# Reading a nanobody interface on BolA

The target is the cell division protein BolA from a Gammaproteobacteria bacterium.

Target sequence: MKDEIVTALKTAFPDANIDLELSGNRAELAIVSSAFAGLARVRRQQAVYACIQQFIADGSLHAVTMRVLTPDEARAG

Starting nanobody sequence: QVQLVESGGGLVQAEGSLRLSCLVSGDSFSISILGWYRQAPGKQREFVARILGRSNIRYADSVRGRFTISKDNSKKTLYLQMGSLQPEDTAVYYCRLPSDGDYWGQGTQVTVSS

Backbone model:
Amino acid sequence: MKDEIVTALKTAFPDANIDLELSGNRAELAIVSSAFAGLARVRRQQAVYACIQQFIADGSLHAVTMRVLTPDEARAG
Amino acid sequence: QVQLVESGGGLVQAEGSLRLSCLVSGDSFSISILGWYRQAPGKQREFVARILGRSNIRYADSVRGRFTISKDNSKKTLYLQMGSLQPEDTAVYYCRLPSDGDYWGQGTQVTVSS
Repeated sequence: MKDEIVTALKTAFPDANIDLELSGNRAELAIVSSAFAGLARVRRQQAVYACIQQFIADGSLHAVTMRVLTPDEARAG
Repeated sequence: QVQLVESGGGLVQAEGSLRLSCLVSGDSFSISILGWYRQAPGKQREFVARILGRSNIRYADSVRGRFTISKDNSKKTLYLQMGSLQPEDTAVYYCRLPSDGDYWGQGTQVTVSS
């Protein structure tokens, strides 16, 4: 399941740096992509959820905690 | 509520090594930005190293090649392996989590004797 989630995210965000930690049906995701530039945090989260909705809908994922940053934001941190 | 507790500081001779640890209480350790900063007497606090996830790692130029940042998600512990230590590395080293709330530890003293 982890590889499928990463593949879905890479398809939508080809330049992304992705770190995913799964524990049962809970996920912790760090994703860094230039595609988030100009987007508010909520809009970034919505874009990520759209990519993984199938896993949420079929019950594979129940909870997803995410950090959604641009490369500049990840660097400044 | 997040708490950060540094350990591993001490007195070491030049060219020696130390490993600093930072135990992080709180949620989402694996996706948090975590870093090390240091402050020498009479100087401003300066960036040393930062890690996000497994692979987004950055170092200050002054420590590149000598220091290694890492973490263990299962132990919620951030590490700084310091090698080839010099007197100018003498400082209080701070662990930082700049996420919501911008949390800092109380620091651990590293003293490098010539």

Every structure and every effect on binding described here comes from a structure prediction model's own assessment of the interface; nothing was measured in a laboratory.

## 1. R54Y, R58Y and S99G

Binder positions are counted sequentially along the chain. The starting nanobody has Arg54 and Arg58 in CDR2 and Ser99 in CDR3, but its placement on the target is too uncertain to assign them contacts. What happens when the variant carries tyrosine at 54 and 58 and glycine at 99?

Prediction: The three mutations together are expected to enhance affinity, and the variant becomes the baseline. Tyr54 now makes a hydrogen bond through its backbone to the target's Asp19, and Tyr58 lies against the target's Ala74 and Arg75. Gly99 has no lasting contact. Aromatic surface at 58 probably helps, but the three contributions cannot be separated.

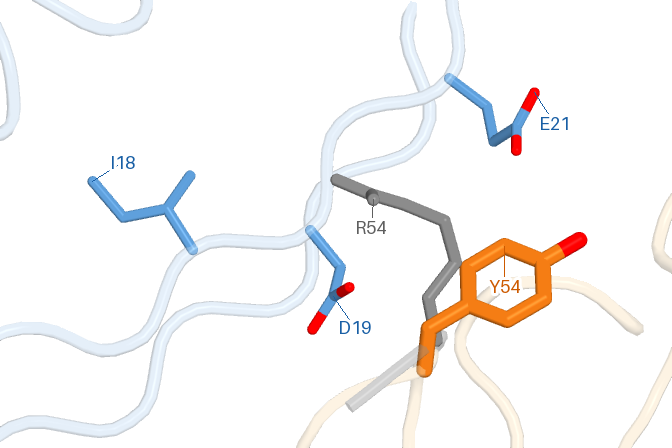
Close-up of R54Y with the target's Ile18, Asp19 and Glu21; the old side chain is gray, the new one orange and the target's residues blue. The close-ups each come from a single predicted structure, whose polar contacts are dashed; the text counts only contacts that most of the models share.

## 2. S30G

Ser30, in the baseline's CDR1, sits against the target's Glu21 and hydrogen-bonds to Glu28. What does the S30G mutation do?

Prediction: Predicted affinity falls sharply, so Ser30 stays. The variant has no dependable placement, and its contacts cannot be read. A likely reason is that glycine has no side chain, and so no hydroxyl to offer Glu28.

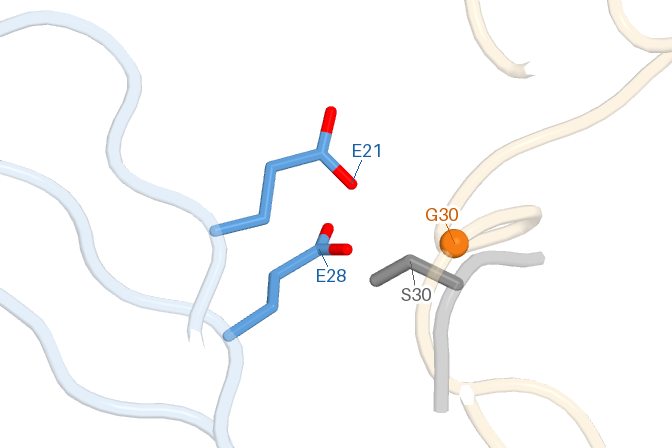
Close-up of S30G with the target's Glu21 and Glu28.

## 3. L52I and Y54F

Both positions are in CDR2. The baseline's Leu52 rests on the target's Ala30, while Tyr54 hydrogen-bonds to Asp19 through its backbone. How does the variant with isoleucine at 52 and phenylalanine at 54 compare?

Prediction: Predicted affinity is essentially unchanged, and neither mutation is carried forward. Ile52 shifts its contact to the target's Ala74, Phe54 keeps the backbone bond to Asp19, and the binder's Ser55 adds a backbone bond to the same residue. The swaps preserve greasy character at 52 and an aromatic ring at 54, which may be why so little changes.

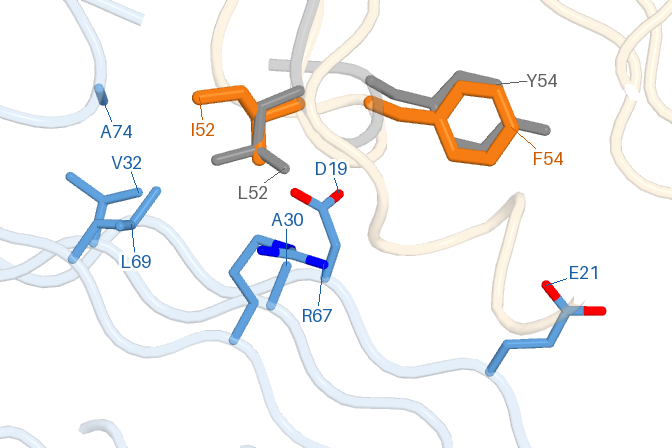
Close-up of L52I and Y54F with the target's Asp19, Glu21, Ala30, Val32, Arg67, Leu69 and Ala74.

## 4. Y58N

Tyr58 in CDR2 covers the target's Ala74 and Arg75, at the helical edge of the site. Can the smaller, polar asparagine of Y58N take its place?

Prediction: The predicted effect is negative, and the baseline keeps Tyr58. No trustworthy pose emerges for Asn58. The loss of the broad aromatic ring probably leaves Ala74 and Arg75 less well covered.

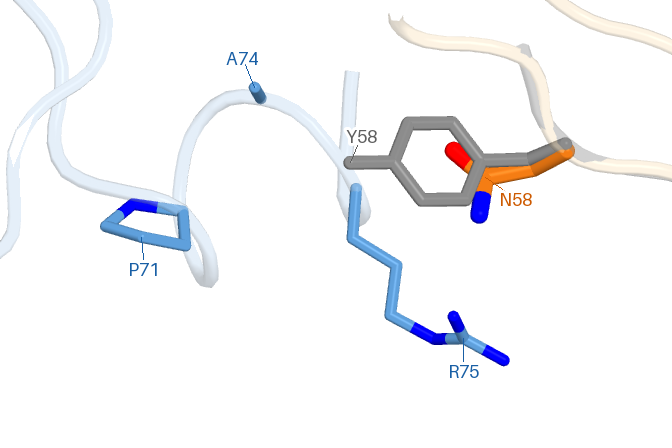
Close-up of Y58N, laid onto the earlier design's pose, with the target's Pro71, Ala74 and Arg75.

## 5. Y58K

The same Tyr58, with the same contacts to the target's Ala74 and Arg75, can instead be exchanged for a long, positively charged side chain. What is the outcome of Y58K?

Prediction: This variant is also expected to reduce affinity, and Tyr58 remains. The model does not settle on a placement for Lys58. Lysine is long enough to reach out but has no ring, so, as with asparagine, missing aromatic surface is the simplest explanation.

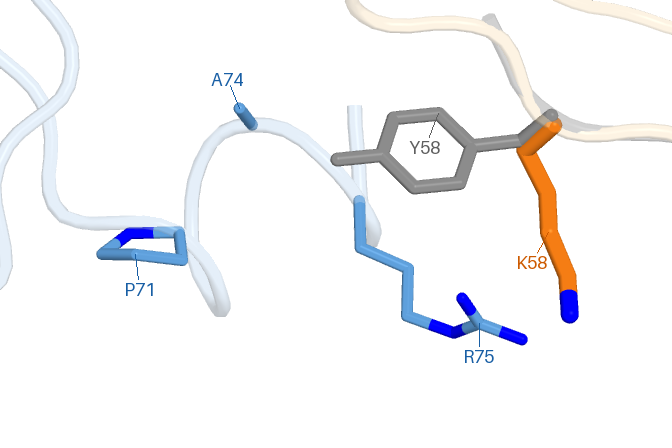
Close-up of Y58K, laid onto the earlier design's pose, with the target's Pro71, Ala74 and Arg75.

## 6. S30D and S55D

Ser30 in CDR1 touches the target's Glu21 and hydrogen-bonds to Glu28; Ser55 in CDR2 hydrogen-bonds to Asp19. What if both serines become aspartate?

Prediction: Predicted affinity is lower, and both serines are retained. The variant's pose is too uncertain to show new contacts. Each mutation puts a negative charge near acidic target residues, so repulsion is a plausible cause, though this pairing cannot say which aspartate does the harm.

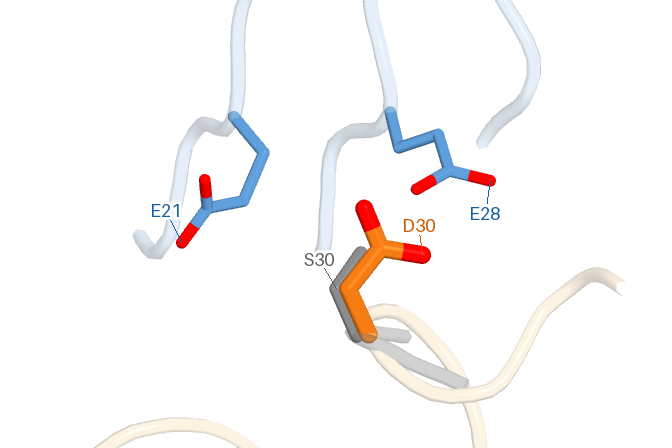
Close-up of S30D, laid onto the earlier design's pose, with the target's Glu21 and Glu28.

## 7. R50L and L52Y

Arg50 in CDR2 uses its side chain to hydrogen-bond to the backbone of the target's Arg75 and Ala76, and it also lies against Gly77. Nearby, Leu52 touches Ala30. How does the variant with leucine at 50 and tyrosine at 52 fare?

Prediction: A large drop in affinity is predicted, and the baseline is unchanged. Neither new residue has a contact that can be trusted. Leucine cannot form the side-chain hydrogen bonds that arginine makes, which may account for part of the loss; the share due to Tyr52 is unknown.

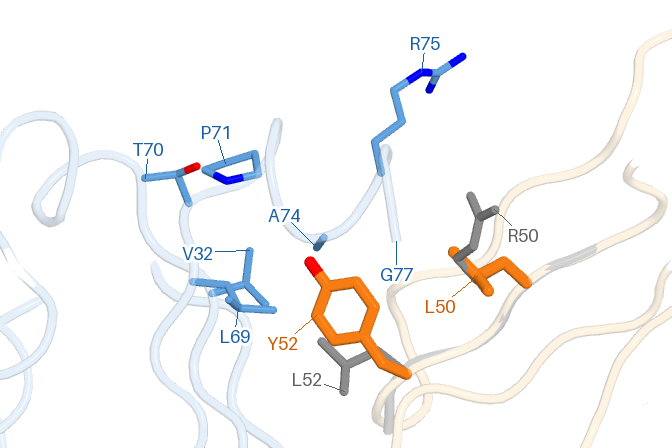
Close-up of R50L and L52Y, laid onto the earlier design's pose, with the target's Val32, Leu69, Thr70, Pro71, Ala74, Arg75 and Gly77.

## 8. P98L

Pro98 in CDR3 has no lasting contact with the target. Does the P98L mutation change anything?

Prediction: It is expected to enhance affinity, and Leu98 joins the baseline. The new side chain rests on the target's Gly77, the last residue of the chain shown, and the binder's Asp100 gains a salt bridge with the target's Arg67. The added nonpolar contact and the new charge pairing both plausibly contribute.

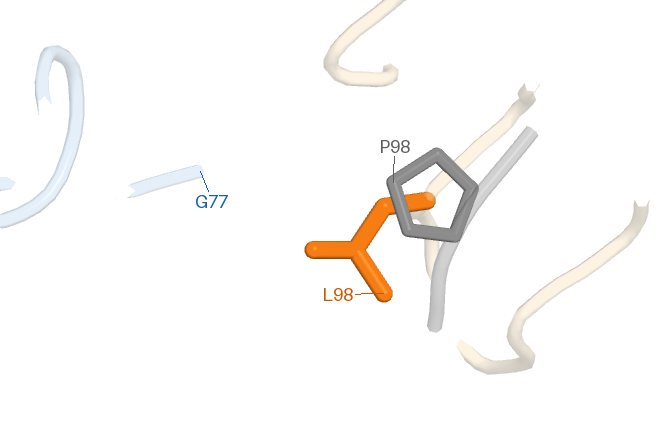
Close-up of P98L with the target's Gly77.

## 9. S30E

In the current baseline, Ser30 of CDR1 hydrogen-bonds to the target's Glu28. What follows from S30E, which brings in a longer, acidic side chain?

Prediction: Predicted affinity falls steeply, and Ser30 stays once more. No reliable pose is found for Glu30. Its negative charge would sit near the target's Glu28, so repulsion is the likely problem, and here no second mutation shares the blame.

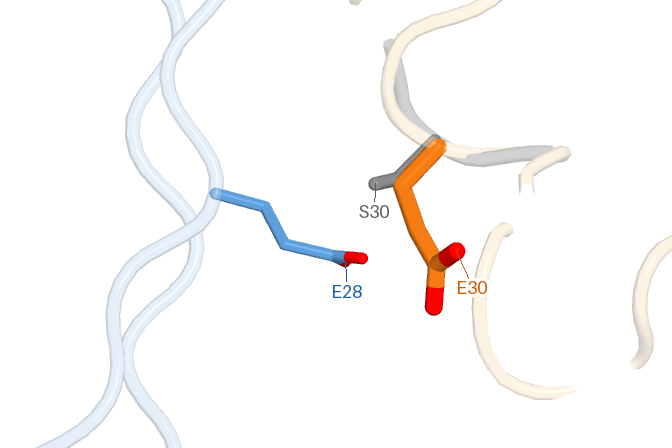
Close-up of S30E, laid onto the earlier design's pose, with the target's Glu28.

## 10. Y54K

Tyr54 in CDR2 holds the target's Asp19 through a backbone hydrogen bond. With an acidic residue so close, how does a lysine at this position perform?

Prediction: The variant has lower predicted affinity, and Tyr54 is kept. Lys54 retains the backbone bond to Asp19, but its charge comes near the target's Lys2, and the binder's Ser55 loses its hydrogen bond to Asp19. Repulsion from Lys2 may outweigh any attraction to the acid.

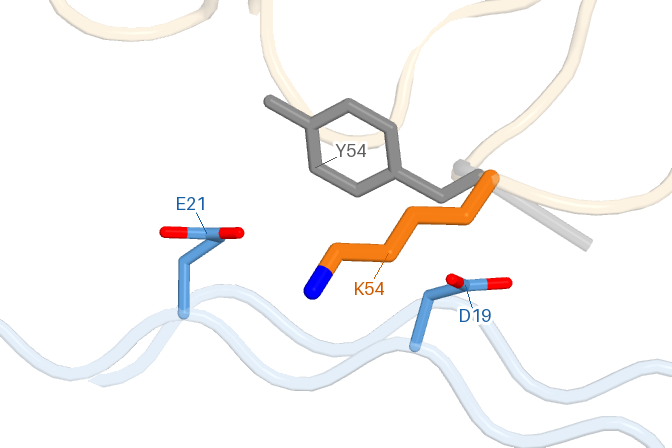
Close-up of Y54K with the target's Asp19 and Glu21.

## 11. L98F

Leu98 in CDR3 lies against the target's Gly77. Is the larger, aromatic phenylalanine of L98F a better partner?

Prediction: The predicted effect is negative, so the baseline holds on to Leu98. Phe98 still touches Gly77, and no other contact is seen to change. The contacts therefore do not explain the result.

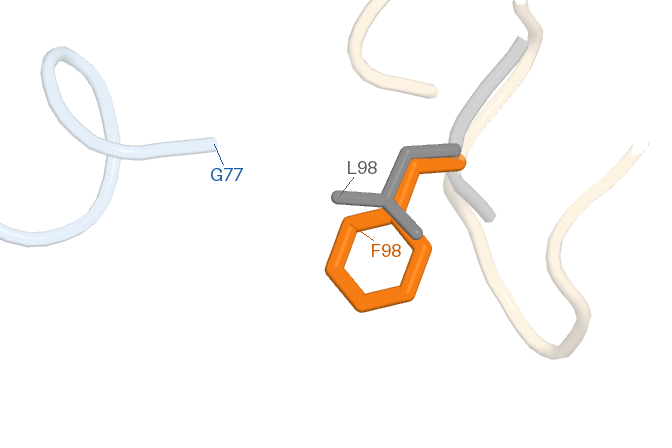
Close-up of L98F with the target's Gly77.

## 12. S28G and L52V

Ser28 in CDR1 has no lasting contact, while Leu52 in CDR2 rests on the target's Ala30. What does the variant with glycine at 28 and valine at 52 do?

Prediction: Predicted affinity rises, and both mutations enter the baseline. Gly28 still makes no steady contact, and Val52 now meets the target's Ala74. Elsewhere, the binder's Asn73 settles against Glu21, while Ile31 loses a backbone hydrogen bond to Arg67. Valine keeps position 52 nonpolar, but the gain cannot be assigned to either mutation.

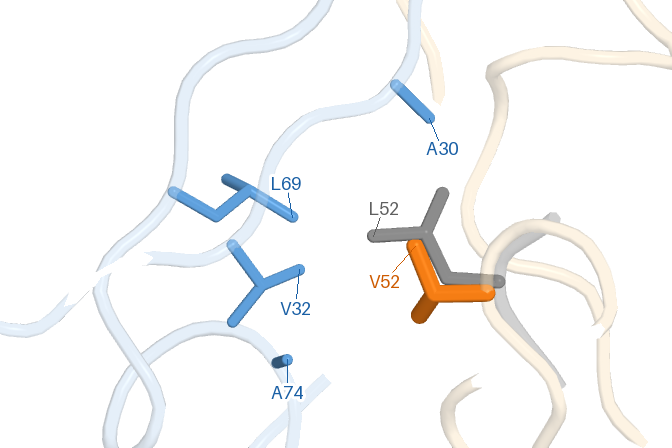
Close-up of L52V with the target's Ala30, Val32, Leu69 and Ala74.

## 13. G53Y, S55L and Y58V

All three positions are in CDR2. Gly53 only grazes the target's Asp19; Ser55 touches Asn17 and hydrogen-bonds to Asp19; Tyr58 covers Ala74 and Arg75. What happens when they become tyrosine, leucine and valine?

Prediction: The variant is expected to reduce affinity greatly, and none of the mutations is kept. Its pose cannot be relied on. Leucine cannot replace serine's hydrogen bond, and valine lacks tyrosine's ring, so both losses may matter, but the trial does not separate the three.

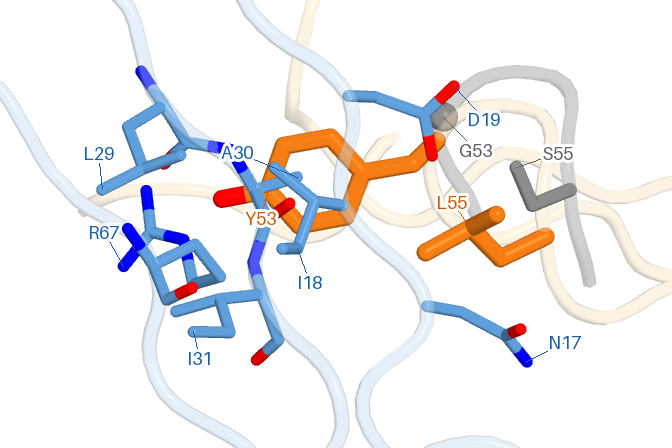
Close-up of G53Y and S55L, laid onto the earlier design's pose, with the target's Asn17, Ile18, Asp19, Leu29, Ala30, Ile31 and Arg67.

## 14. S55Q

Ser55 in CDR2 touches the target's Asn17 and hydrogen-bonds to Asp19. Does the longer but still uncharged side chain of S55Q serve better?

Prediction: Yes, predicted affinity is higher, and Gln55 becomes part of the baseline. It keeps the contact with Asn17 and exchanges the bond to Asp19 for a side-chain hydrogen bond to the backbone of Ile18. Greater reach with polarity intact is a reasonable explanation.

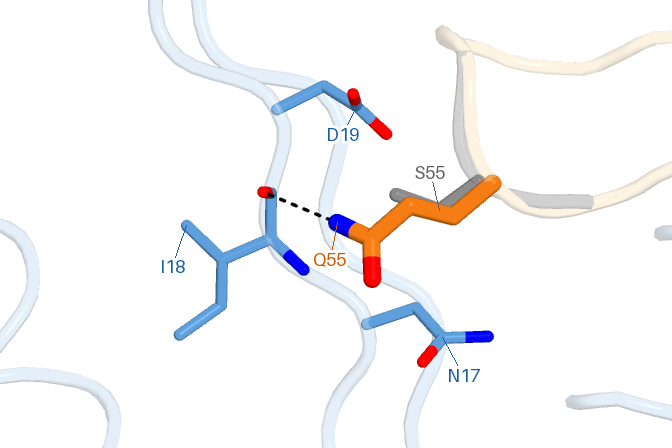
Close-up of S55Q with the target's Asn17, Ile18 and Asp19.

## 15. N56D

Asn56 in CDR2 hydrogen-bonds to the target's Asn17 and lies against Asn17 and Val32. The acidic Asp19 is close by. What does N56D do?

Prediction: The predicted effect is positive, and Asp56 is carried forward. It repeats the contacts of Asn56 despite sitting near the like charge of Asp19. The binder's Gln55 also gains a hydrogen bond to Asp19, which may help offset that repulsion.

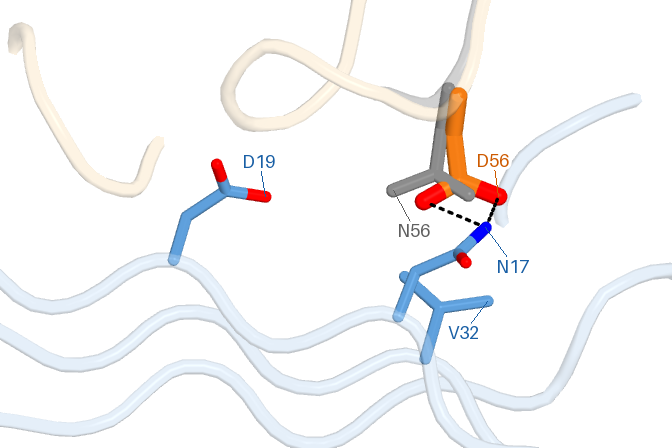
Close-up of N56D with the target's Asn17, Asp19 and Val32.

## 16. G99D

Gly99 in CDR3 makes only marginal contact with the target's Arg67. Might an acid here, as in G99D, exploit that positive charge?

Prediction: Predicted affinity drops, and Gly99 stays. Asp99 gets no closer to Arg67 than glycine does, although the neighboring Asp100 gains a salt bridge with the target's Arg41. These contacts leave the loss unexplained.

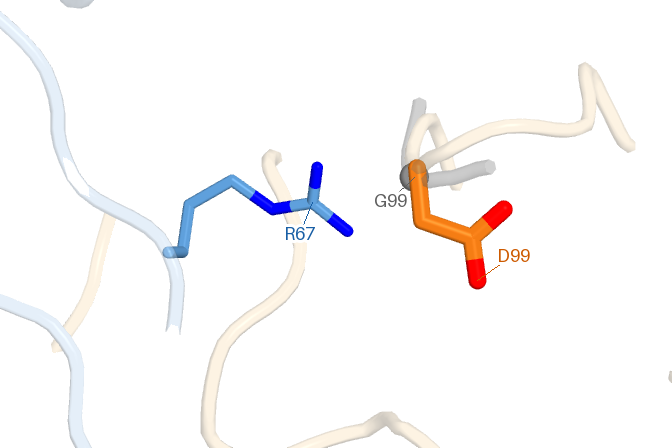
Close-up of G99D with the target's Arg67.

## 17. Y54N, D56F and Y58E

In CDR2, Tyr54 makes its backbone bond to the target's Asp19, Asp56 hydrogen-bonds to Asn17 and touches Val32, and Tyr58 covers Ala74 and Arg75. How does the variant with asparagine, phenylalanine and glutamate at these positions compare?

Prediction: It has far lower predicted affinity, and the baseline is untouched. No contact of the new residues can be placed with confidence. The variant gives up two aromatic rings and the hydrogen-bonding side chain at 56, a plausible joint cause that cannot be divided among the mutations.

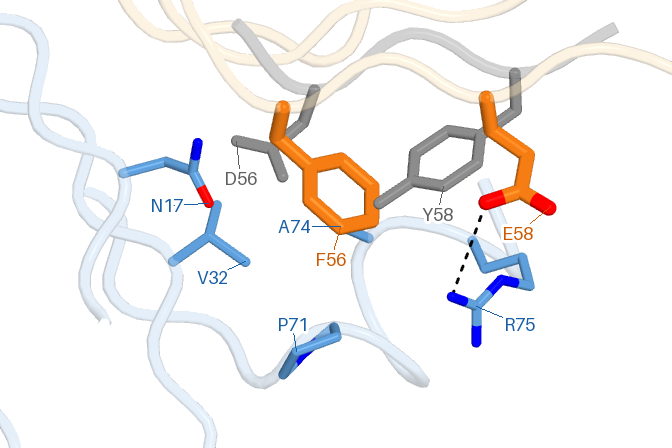
Close-up of D56F and Y58E with the target's Asn17, Val32, Pro71, Ala74 and Arg75.

## 18. I31M

Ile31 in CDR1 is surrounded by the target's Glu28, Leu29, Ala30, Thr65, Met66 and Arg67. Can I31M, also nonpolar, fill the same space?

Prediction: The variant is expected to reduce affinity strongly, and Ile31 remains. Met31 keeps contact only with Thr65 and Arg67. Methionine's different shape probably fits this strand surface less well, even though it is nonpolar too.

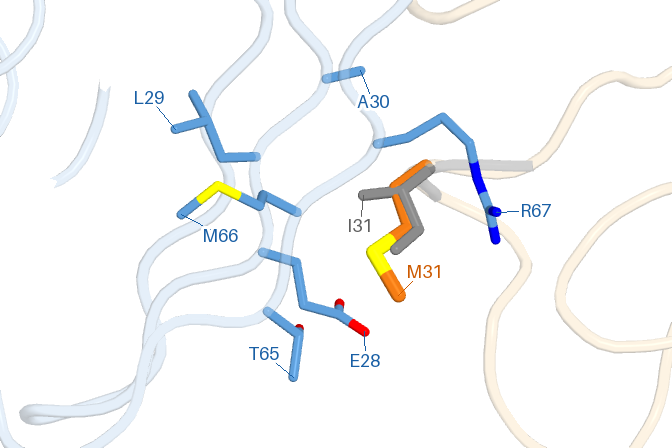
Close-up of I31M with the target's Glu28, Leu29, Ala30, Thr65, Met66 and Arg67.

## The final design

The best design is the baseline left standing after N56D. It carries S28G, L52V, R54Y, S55Q, N56D, R58Y, P98L and S99G, and its predicted affinity is far higher than that of the start.

Final nanobody sequence: QVQLVESGGGLVQAEGSLRLSCLVSGDGFSISILGWYRQAPGKQREFVARIVGYQDIYYADSVRGRFTISKDNSKKTLYLQMGSLQPEDTAVYYCRLLGDGDYWGQGTQVTVSS

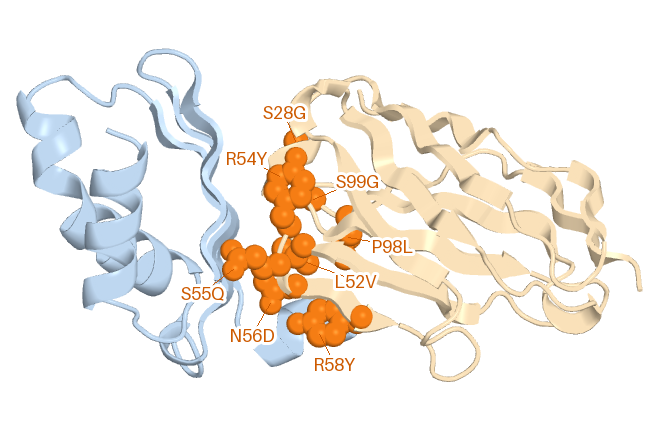
The whole final complex, with the target pale blue, the binder pale orange and the side chains that differ from the start shown as orange spheres.

## What this target wants from a binder

The predictions favor a CDR1 with a small, neutral, hydrogen-bonding serine at 30, facing the target's Glu28. Glycine and glutamate there each lose heavily on their own, and aspartate loses alongside another mutation. Next to it, position 31 wants isoleucine, whose broad contact methionine does not reproduce.

CDR2 carries much of the interface. Position 58 favors tyrosine against the target's Ala74 and Arg75: asparagine and lysine each do worse alone, while valine and glutamate fail only in company. Tyrosine also suits 54, where lysine is worse; phenylalanine appears tolerable, though it was tried only with L52I. Position 55 favors a neutral, polar side chain, with glutamine ahead of serine, and 56 favors aspartate over asparagine. Position 52 accepts compact nonpolar residues, but valine's own benefit is unproven because it arrived with S28G. Arg50 bonds to the target's backbone near Arg75 and is best kept, although its loss was tested only together with L52Y.

In CDR3, leucine at 98 is preferred to both proline and phenylalanine, and glycine at 99 to aspartate. Asp100, never varied, pairs with the target's Arg67.

The main things to avoid are acids facing Glu28, lysine at 54 near Lys2, and the loss of the ring at 58. Charge alone is not a complete guide, since Asp56 is favored even beside Asp19.